Q: What chemical problem does this site pose for an antibody?

A: The target is a response regulator from Sphingomonas, the kind of protein that receives signals in bacterial two-component systems. The site mixes a greasy helix face with an acidic residue, and beside them lie loops carrying proline and tyrosine. A binder has to cover the greasy part without leaving the polar groups unanswered. Every structure and every binding effect discussed here comes from computation; none has been measured.

Q: Here are the sequences, numbered sequentially along each chain.
Target: MTSSRPAALIVDDQPFIGMVASDILTESGFQTYHAYDARDAAAVLDEHPEIEVVVTEAQLPGDVNGLELCRQVSQLRPDVQLVLTSSDHDLQFTDVPEGARVLHKPYASGELKDVVGASDELEQV
Starting antibody: VH: DVQLQQSGAELVRPGASVKLSCKASGYDFTNDFIHWVKQTPVHGLEWIGAILPAVDWNAYSQKFKGKATKTADKSSSTAYMELRSLTSEDSAVYYCTIDTDNGEYKNYWGQGTLVTVSS VL: DIVMTQSPKSMSMSVGERVTLSCKASENVGNFLSWYQQKPEQSPKLLIYGASTRYTGVPDRFTGSGSATDFTLTLSSVQAEDLADYYCGQYLRAPITFGAGTKLELK

A model of the two together, with the target as the first chain:
């Protein structure tokens, strides 16, 4: 219980791509958290219940990739908006949790803002 | 391998402007992060900013807003940085560096451009 | 801005010795930490990113470790070609910031 400000978690192991997402989400009013892989992301989610959005790269290092991370989050935190990002792959919509959104990299600021804004009925007080 | 060729050394007067270039010959950097870094003996390495040409994303360190302007020409794979209102504090070696965003991470550095501001 | 503090400022070593370089961040940067090597008259070269991932072609005598705020670069057995300045830098968020460097010299 605490935050008067929405939070987003960015999960990506590639240098600098997280700064683009962070810049965009901060302009949209989010505070941002970052994780390098799915294990790190799970820890951040546990520590920060105020996180309302997860933006994750589909391919992550370690045993759990971004798609599997999305499945785990959808089960444990169905209140969280999921955004899956991908640079080079045909992404099968049937493999993505219901309600999750898909963006291809590189994405423009409007694309990410639209995805989080479409779910942003949470601006209601 | 990508070779980043930076423009030659500059000797300029206080108050002038200079435009530095960084060319990635035969390589399309449209989807890459292009950074500029200043190096002096006193302050070490300082990040000036970055550009992602594909989506016109452009970020500056607050210290360099108003001092530096970065652009990129995608068709020639050439990045530019203009420094204006030069003072002796702007004397430095300036590097361009590229980070890829296409599955395999790669990092390339230019050879650096020495800028000397002197009356 | 996230302040990166490196220690020591310099050290003199003999070939074959084990070297440990320290980098501390003023805030939690997770694993978003890189190490660079710079030899005289050369550009910086990336050694380690993600705190512990060796960049392509970097010898395995270079090991990065740590997370959050405390990071270490270890050279298991220093070679003559390793004499350089070493910088850490965080890339968690803009502005990217670097430590002041550690100079490694031959004794």
């Amino acid at each position: 219980m605490t935050s008067s400000r929405p939070a987003a978690l960015i999960v990506d192991d590639q240098p600098f791509i997280g700064m683009v997402a962070s810049d965009i989400l901060t302009e949209s009013g989010f505070q941002t958290y970052h994780a390098y892989d799915a294990r790190d992301a799970a820890a951040v989610l546990d520590e920060h219940p105020e996180i309302e959005v997860v933006v994750t790269e589909a391919q992550l290092p370690g045993d759990v990739n971004g798609l599997e991370l999305c499945r785990q989050v959808s089960q444990l935190r169905p209140d969280v908006q999921l955004v899956l990002t991908s640079s080079d792959h045909d992404l099968q919509f049937t493999d993505v949790p219901e309600g999750a959104r898909v963006l291809h990299k590189p994405y423009a600021s409007g694309e990410l803002k639209d995805v989080v804004g479409a779910s942003d009925e949470l601006e209601q007080v | 391998d990508v070779q980043l060729q930076q423009s030659g050394a500059e000797l300029v007067r206080p108050g002038a402007s200079v435009k530095l270039s960084c060319k990635a010959s035969g390589y399309d950097f449209t989807n890459d992060f292009i950074h500029w870094v200043k190096q002096t003996p006193v302050h070490g390495l300082e990040w000036i900013g970055a550009i992602l040409p594909a989506v016109d994303w452009n970020a500056y360190s607050q210290k360099f807003k108003g001092k530096a302007t970065k652009t990129a020409d995608k068709s020639s794979s050439t990045a530019y940085m203009e420094l204006r209102s030069l003072t002796s504090e702007d004397s430095a070696v300036y590097y361009c560096t590229i980070d890829t965003d296409n599955g395999e991470y790669k990092n390339y550095w230019g050879q650096g451009t020495l800028v000397t501001v002197s009356s | 801005d996230i302040v990166m503090t490196q220690s020591p400022k310099s050290m003199s070593m003999s070939v074959g010795e084990r070297v440990t370089l320290s980098c501390k961040a003023s805030e939690n940067v997770g694993n978003f930490l890189s190490w660079y090597q710079q030899k005289p008259e050369q550009s910086p070269k990336l050694l380690i990113y993600g705190a512990s991932t060796r960049y392509t072609g970097v010898p395995d005598r270079f090991t990065g470790s740590g997370s959050a705020t405390d990071f270490t670069l270890t050279l298991s057995s220093v070679q003559a070609e390793d004499l350089a300045d070493y910088y850490c830098g965080q890339y968690l968020r803009a502005p990217i910031t670097f430590g002041a460097g550690t100079k490694l010299e031959l004794k």
How does this starting design sit on the target?

A: In the model, VH Phe33, His35 and Trp57 face the target's helix around Phe16, Ile17 and Val20, and Trp57 also hydrogen-bonds to target Asp23. Other VH residues reach the loop at Pro106. VL Tyr91 and Ile96 meet Pro15, Phe16 and Met19, while VL Asn31, Phe32 and Leu92 lie near His34 and Tyr36. This is the first baseline.

Q: Take the variant with two replacements, VH tryptophan 57 to isoleucine in CDR-H2 and VL tyrosine 91 to phenylalanine in CDR-L3. What happens?

A: Computed binding goes down sharply, and the baseline stays. Trp57 covers target Val20 and hydrogen-bonds to Asp23; Tyr91 rests against Pro15 and Phe16. The variant has no reliably modelled interface, so its new contacts can't be read. Isoleucine's side chain can't hydrogen-bond, which may matter, but the pair doesn't show which replacement does the damage.

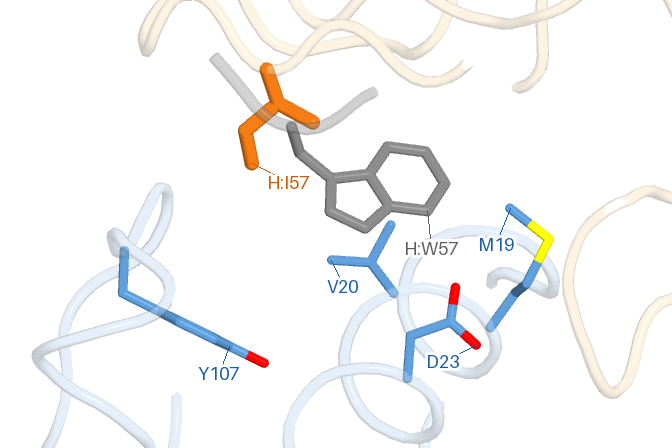
VH tryptophan 57 (gray) to isoleucine (orange), with target Met19, Val20, Asp23 and Tyr107 in blue. Only one of the repeated predictions is pictured each time, with dashes for its possible hydrogen bonds; the text counts only contacts that most of the models share.

Q: And VH tryptophan 57 to asparagine, alone?

A: This replacement is also predicted to impair binding severely, so the baseline is unchanged. Again the model gives no dependable placement. Asparagine is polar and can hydrogen-bond, but it lacks tryptophan's broad aromatic surface. The likely inference is that a polar group alone can't replace that surface beside Val20.

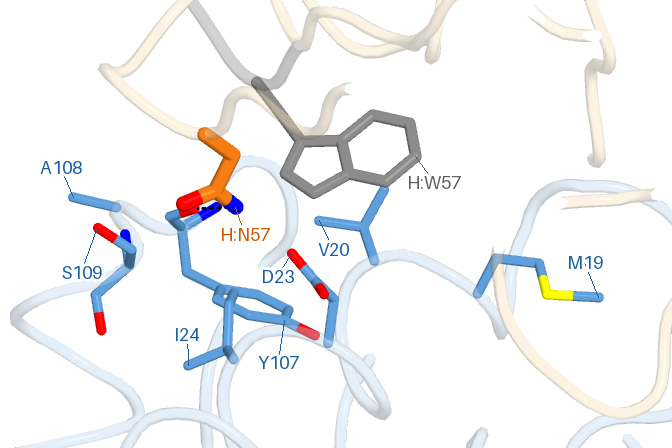
VH tryptophan 57 to asparagine, shown with target Met19, Val20, Asp23, Ile24, Tyr107, Ala108 and Ser109.

Q: Next, VH alanine 54 to glycine in CDR-H2, together with VH tyrosine 105 to isoleucine in CDR-H3?

A: The modelled interaction gets weaker, and the baseline holds. Ala54 sits against target Pro106, where Gly54 makes only slight contact; Tyr105 touches Pro15, and Ile105 loses that contact. The antibody also settles differently: VH Asp56 gains hydrogen bonds to Ser109, but Trp57 loses its bond to Asp23. Less side-chain surface at position 54 may contribute, though the two replacements can't be separated.

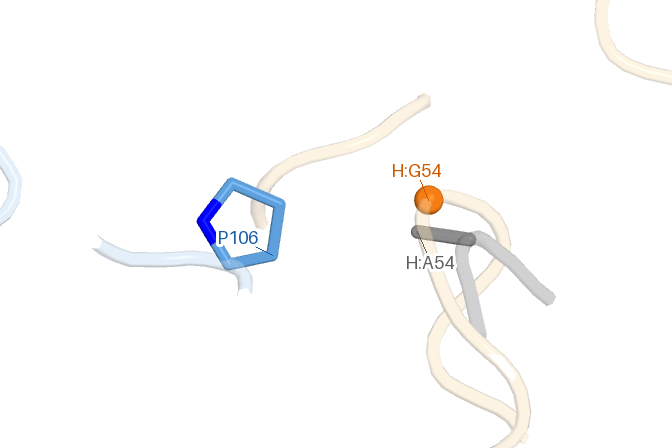
VH alanine 54 to glycine, beside target Pro106.

Q: What about VH asparagine 31 to serine in CDR-H1 with VL leucine 92 to histidine in CDR-L3?

A: Computed binding goes down, and the baseline remains. Ser31 keeps the contact with target Pro106 that Asn31 has. Leu92 lies against target His34, whereas His92 has no lasting contact with the target. That lost contact makes position 92 the likelier source of the drop, but only as an inference, since both residues change.

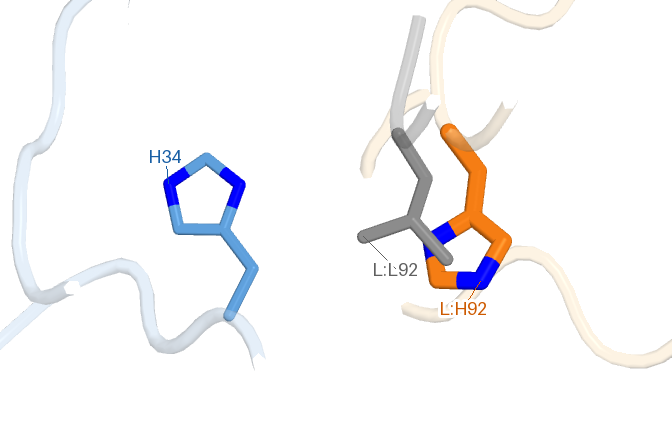
VL leucine 92 to histidine, near target His34.

Q: VL asparagine 31 to aspartate, in CDR-L1?

A: Predicted binding stays about level, and the baseline is kept. Asn31 touches target Tyr36, and Asp31 doesn't hold that contact. The model therefore seems to gain little from it, and the added negative charge carries no visible penalty.

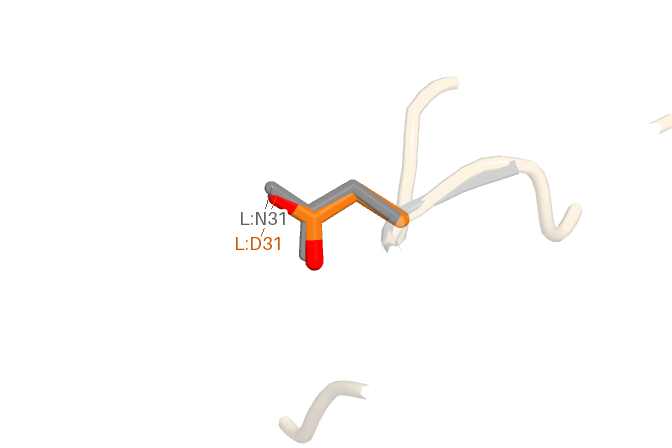
VL asparagine 31 to aspartate, with the old binder laid onto the new pose; no target residue is close enough to be drawn.

Q: Now VL glycine 30 to tyrosine in CDR-L1, paired with VL isoleucine 96 to valine in CDR-L3?

A: This variant is predicted to improve binding, and it becomes the new baseline. The contacts don't explain why. Tyr30 has no lasting contact with the target, just like Gly30, and Val96 keeps Ile96's contact with target Phe16 while giving up Met19. The gain belongs to the pair.

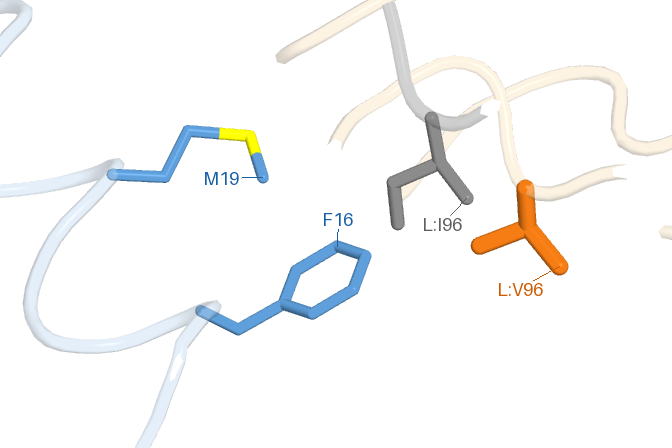
VL isoleucine 96 to valine, with target Phe16 and Met19.

Q: On that baseline, VL tyrosine 91 to phenylalanine and VL valine 96 to tryptophan, both in CDR-L3?

A: The modelled interaction gets much weaker, so the baseline stands. Tyr91 now only grazes target Pro15 and Phe16, while Val96 sits firmly against Phe16. Neither new side chain is placed reliably. Tryptophan is far bulkier than valine and may not fit there, but the accompanying change at 91 leaves that open.

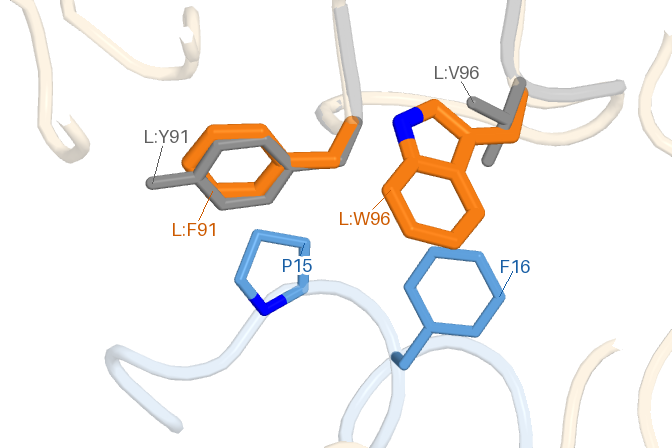
VL tyrosine 91 to phenylalanine and valine 96 to tryptophan, the variant laid onto the earlier design's pose, with target Pro15 and Phe16.

Q: VL leucine 92 to tryptophan with VL arginine 93 to leucine, neighbours in CDR-L3?

A: Computed binding goes down, and the baseline is retained. Yet contact increases: Leu92 meets only target Tyr36, whereas Trp92 spreads over Pro15, His34, Ala35 and Tyr36. Leu93 reaches His34, where Arg93 merely brushes Met19. The contacts don't account for the loss, nor can it be assigned to one replacement.

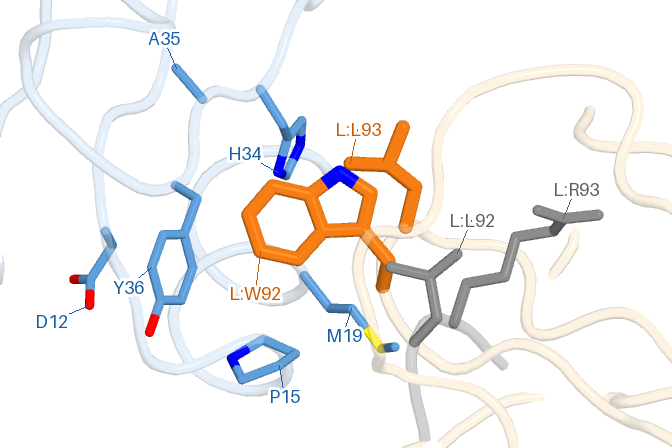
VL leucine 92 to tryptophan and arginine 93 to leucine, with target Asp12, Pro15, Met19, His34, Ala35 and Tyr36.

Q: VL leucine 92 to glutamate, by itself?

A: Binding is predicted to improve, and this variant takes over as the baseline. Leu92 has only a packing contact with target Tyr36. Glu92 keeps it and adds hydrogen bonds to Tyr36, one from its side chain and one from its own backbone. Leucine's side chain can't hydrogen-bond, so the added polar contact is a plausible reason for the gain.

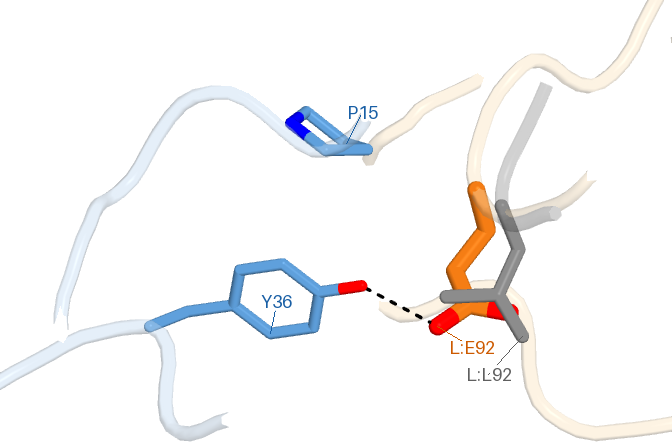
VL leucine 92 to glutamate, with target Pro15 and Tyr36.

Q: VH phenylalanine 33 to alanine in CDR-H1, along with VL glutamate 92 to proline?

A: Computed binding falls steeply, and the baseline is untouched. Phe33 covers target Phe16, Ile17 and Val20, and Glu92 holds Tyr36. No trustworthy interface is modelled for the variant. Alanine offers much less greasy surface and proline's side chain can't hydrogen-bond, so either change could plausibly hurt.

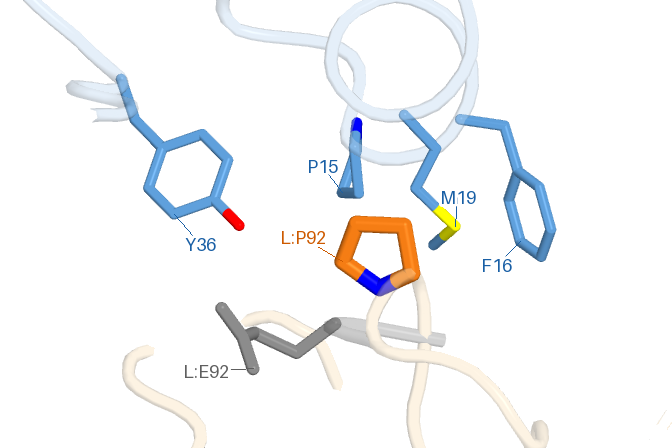
VL glutamate 92 to proline, the variant laid onto the earlier design's pose, with target Pro15, Phe16, Met19 and Tyr36.

Q: VL alanine 94 to tyrosine, in CDR-L3?

A: This replacement is predicted to impair binding, and the baseline stays. On paper it looks favourable: Tyr94 keeps Ala94's contact with target Met19 and adds a hydrogen bond to Asp23. The contacts give no reason for the loss.

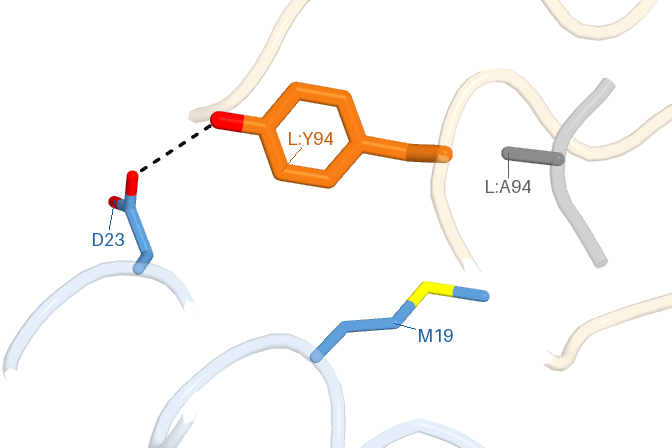
VL alanine 94 to tyrosine, with target Met19 and Asp23.

Q: VL tyrosine 91 to arginine, together with VL valine 96 to proline?

A: The modelled interaction becomes far weaker, leaving the baseline in place. Arg91 lies against target Phe16, which Tyr91 only grazes, but Pro96 loses Val96's contact with that same residue, and the antibody shifts on the target. Arginine's charge is a questionable match for greasy Phe16, though the pair hides each replacement's share.

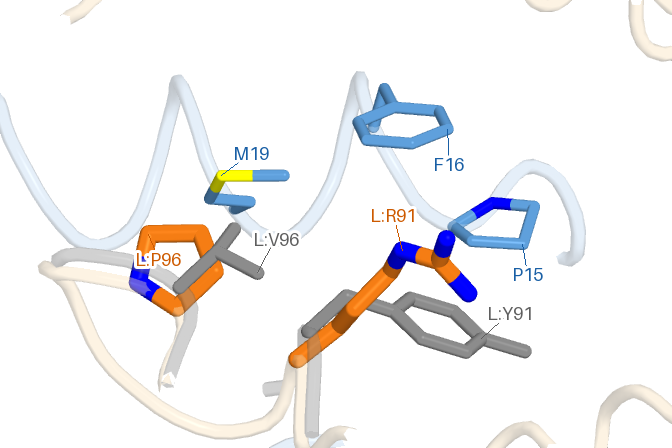
VL tyrosine 91 to arginine and valine 96 to proline, the old binder laid onto the new pose, with target Pro15, Phe16 and Met19.

Q: VH phenylalanine 33 to tyrosine and VL valine 96 to leucine?

A: Computed binding drops heavily, and the baseline survives. Tyr33's side chain hydrogen-bonds to the backbone of target Ile17 and still covers Ile17 and Val20, but it loses Phe16. Leu96 keeps Phe16. The antibody moves, and VH Trp47 and Trp57 both lose their contacts with Phe16. Tyrosine's added polarity may suit this greasy patch poorly, but the pair doesn't isolate it.

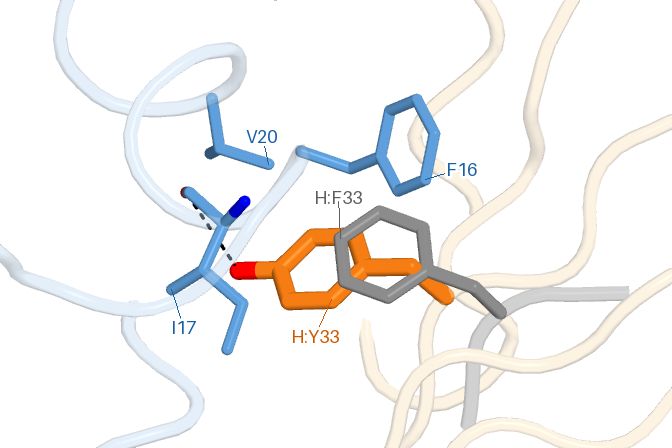
VH phenylalanine 33 to tyrosine, with target Phe16, Ile17 and Val20.

Q: VH aspartate 101 to asparagine in CDR-H3, combined with VL alanine 94 to tyrosine?

A: Predicted binding goes up, making this the new baseline. Tyr94 meets target Phe16, Met19 and Asp23 and hydrogen-bonds to Asp23. Asn101 makes only faint contact with Gln14 and Ile17, where Asp101 has none that lasts. On the same baseline, Tyr94 alone is predicted to hurt, so asparagine 101 makes the difference when Tyr94 is present. Removing a negative charge may help at a site containing Asp23; asparagine 101 alone remains untested.

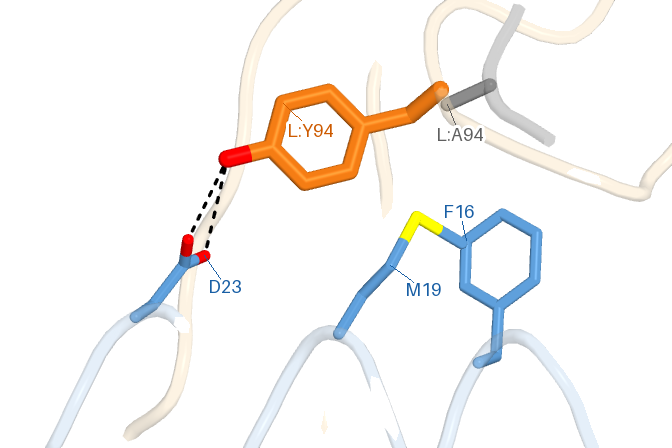
VL alanine 94 to tyrosine, with target Phe16, Met19 and Asp23.

Q: VH asparagine 102 to phenylalanine in CDR-H3, with VL tyrosine 91 to alanine?

A: The computed interaction weakens, and the baseline remains. Phe102 covers target Ser87, Lys105 and Pro106, where Asn102 only skims Ser87. Meanwhile Ala91 has just a marginal hold on Pro15, which Tyr91 contacts properly. Alanine's smaller surface may outweigh the gain at 102, but that is an inference from a combined change.

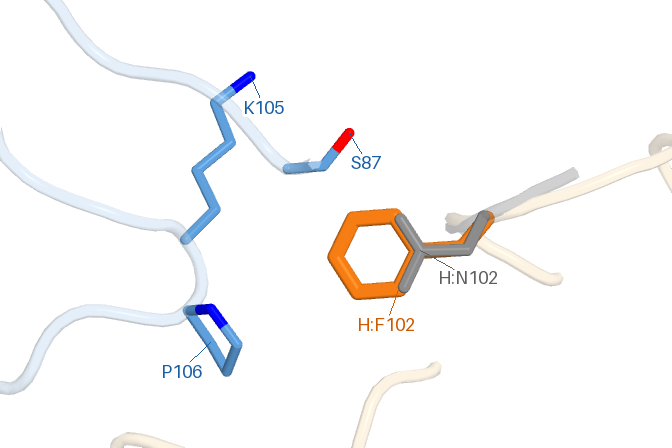
VH asparagine 102 to phenylalanine, with target Ser87, Lys105 and Pro106.

Q: VL phenylalanine 32 to glutamine, in CDR-L1?

A: A large loss in computed binding follows, and the baseline is kept. Phe32 touches target Pro15 and Tyr36; Gln32 keeps only Tyr36. Elsewhere, Trp47 and Trp57 of VH lose Phe16, although VH Tyr105 picks up Pro15. Glutamine is polar and not aromatic, which probably makes it a poor stand-in here.

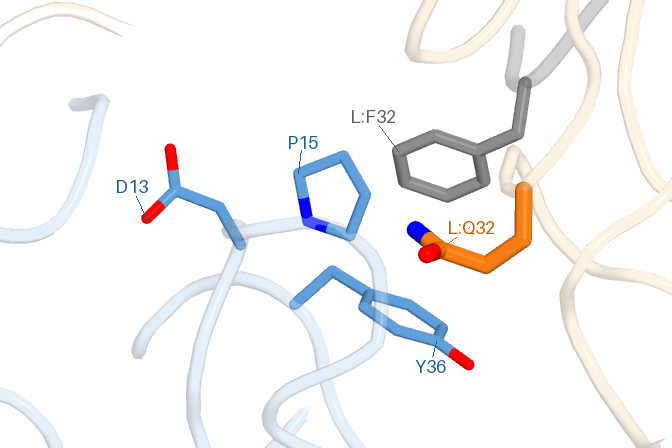
VL phenylalanine 32 to glutamine, with target Asp13, Pro15 and Tyr36.

Q: And VL arginine 93 to tryptophan?

A: Predicted binding is essentially unchanged, so the baseline stays. Arg93 only brushes target Met19, while Trp93 covers Gly18, Met19, Ser22 and His34, and neighbouring Glu92 gains a hydrogen bond to His34. The extra contact brings no computed benefit, and the contacts don't say why.

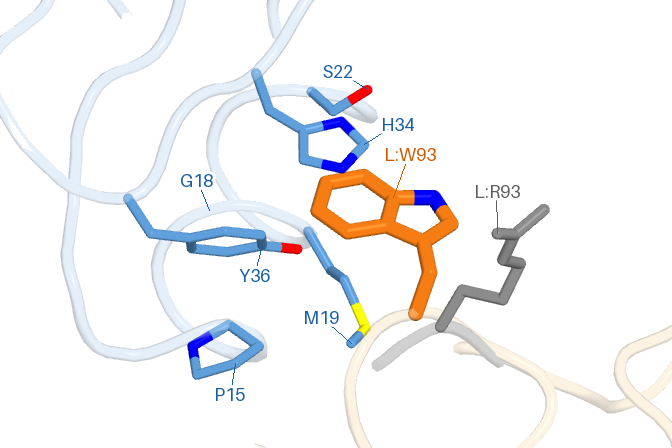
VL arginine 93 to tryptophan, with target Pro15, Gly18, Met19, Ser22, His34 and Tyr36.

Q: Which design is the overall best, then?

A: It is the variant with VH asparagine 101 and VL tyrosine 94, which also carries VL tyrosine 30, glutamate 92 and valine 96 from earlier baselines. Its predicted binding is far better than the starting design's, and its interface is modelled with confidence. Tyr30 now touches target Tyr36.
Final antibody: VH: DVQLQQSGAELVRPGASVKLSCKASGYDFTNDFIHWVKQTPVHGLEWIGAILPAVDWNAYSQKFKGKATKTADKSSSTAYMELRSLTSEDSAVYYCTIDTNNGEYKNYWGQGTLVTVSS VL: DIVMTQSPKSMSMSVGERVTLSCKASENVYNFLSWYQQKPEQSPKLLIYGASTRYTGVPDRFTGSGSATDFTLTLSSVQAEDLADYYCGQYERYPVTFGAGTKLELK

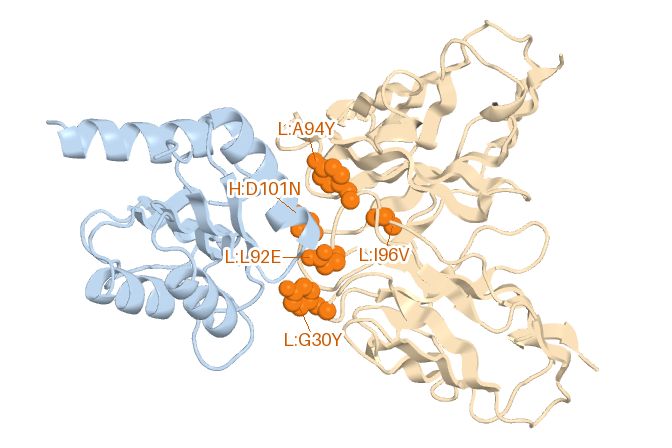
The whole final complex, target in pale blue and binder in pale orange, with the side chains that differ from the start as orange spheres.

Q: What does this target want from a binder?

A: The predictions favor large aromatic side chains against the greasy helix. VH Trp57 is the clearest case, since asparagine alone costs a great deal. VH Phe33 also looks important over Phe16, Ile17 and Val20, though alanine and tyrosine were each tried only alongside another change. VL Phe32 should stay aromatic beside Pro15 and Tyr36, given the large loss with glutamine.

At VL 92, glutamate is favored because it can hydrogen-bond to Tyr36; histidine, tryptophan and proline all appear in weaker variants, but always with a partner. At VL 96, the predictions favor compact, greasy valine facing Phe16. Tryptophan, leucine and proline there all accompany large losses, again in pairs. Tyrosine is the safer choice at VL 91, since every variant that replaces it does worse, though never by that change alone. VL Tyr94 is favored only together with VH Asn101.

What to avoid is trading aromatic surface for small or polar side chains at the core, or assuming that more contact means stronger predicted binding. Tryptophan at VL 93 adds plenty of contact for no computed gain, and VL Tyr94 alone adds a hydrogen bond yet is predicted to bind less well.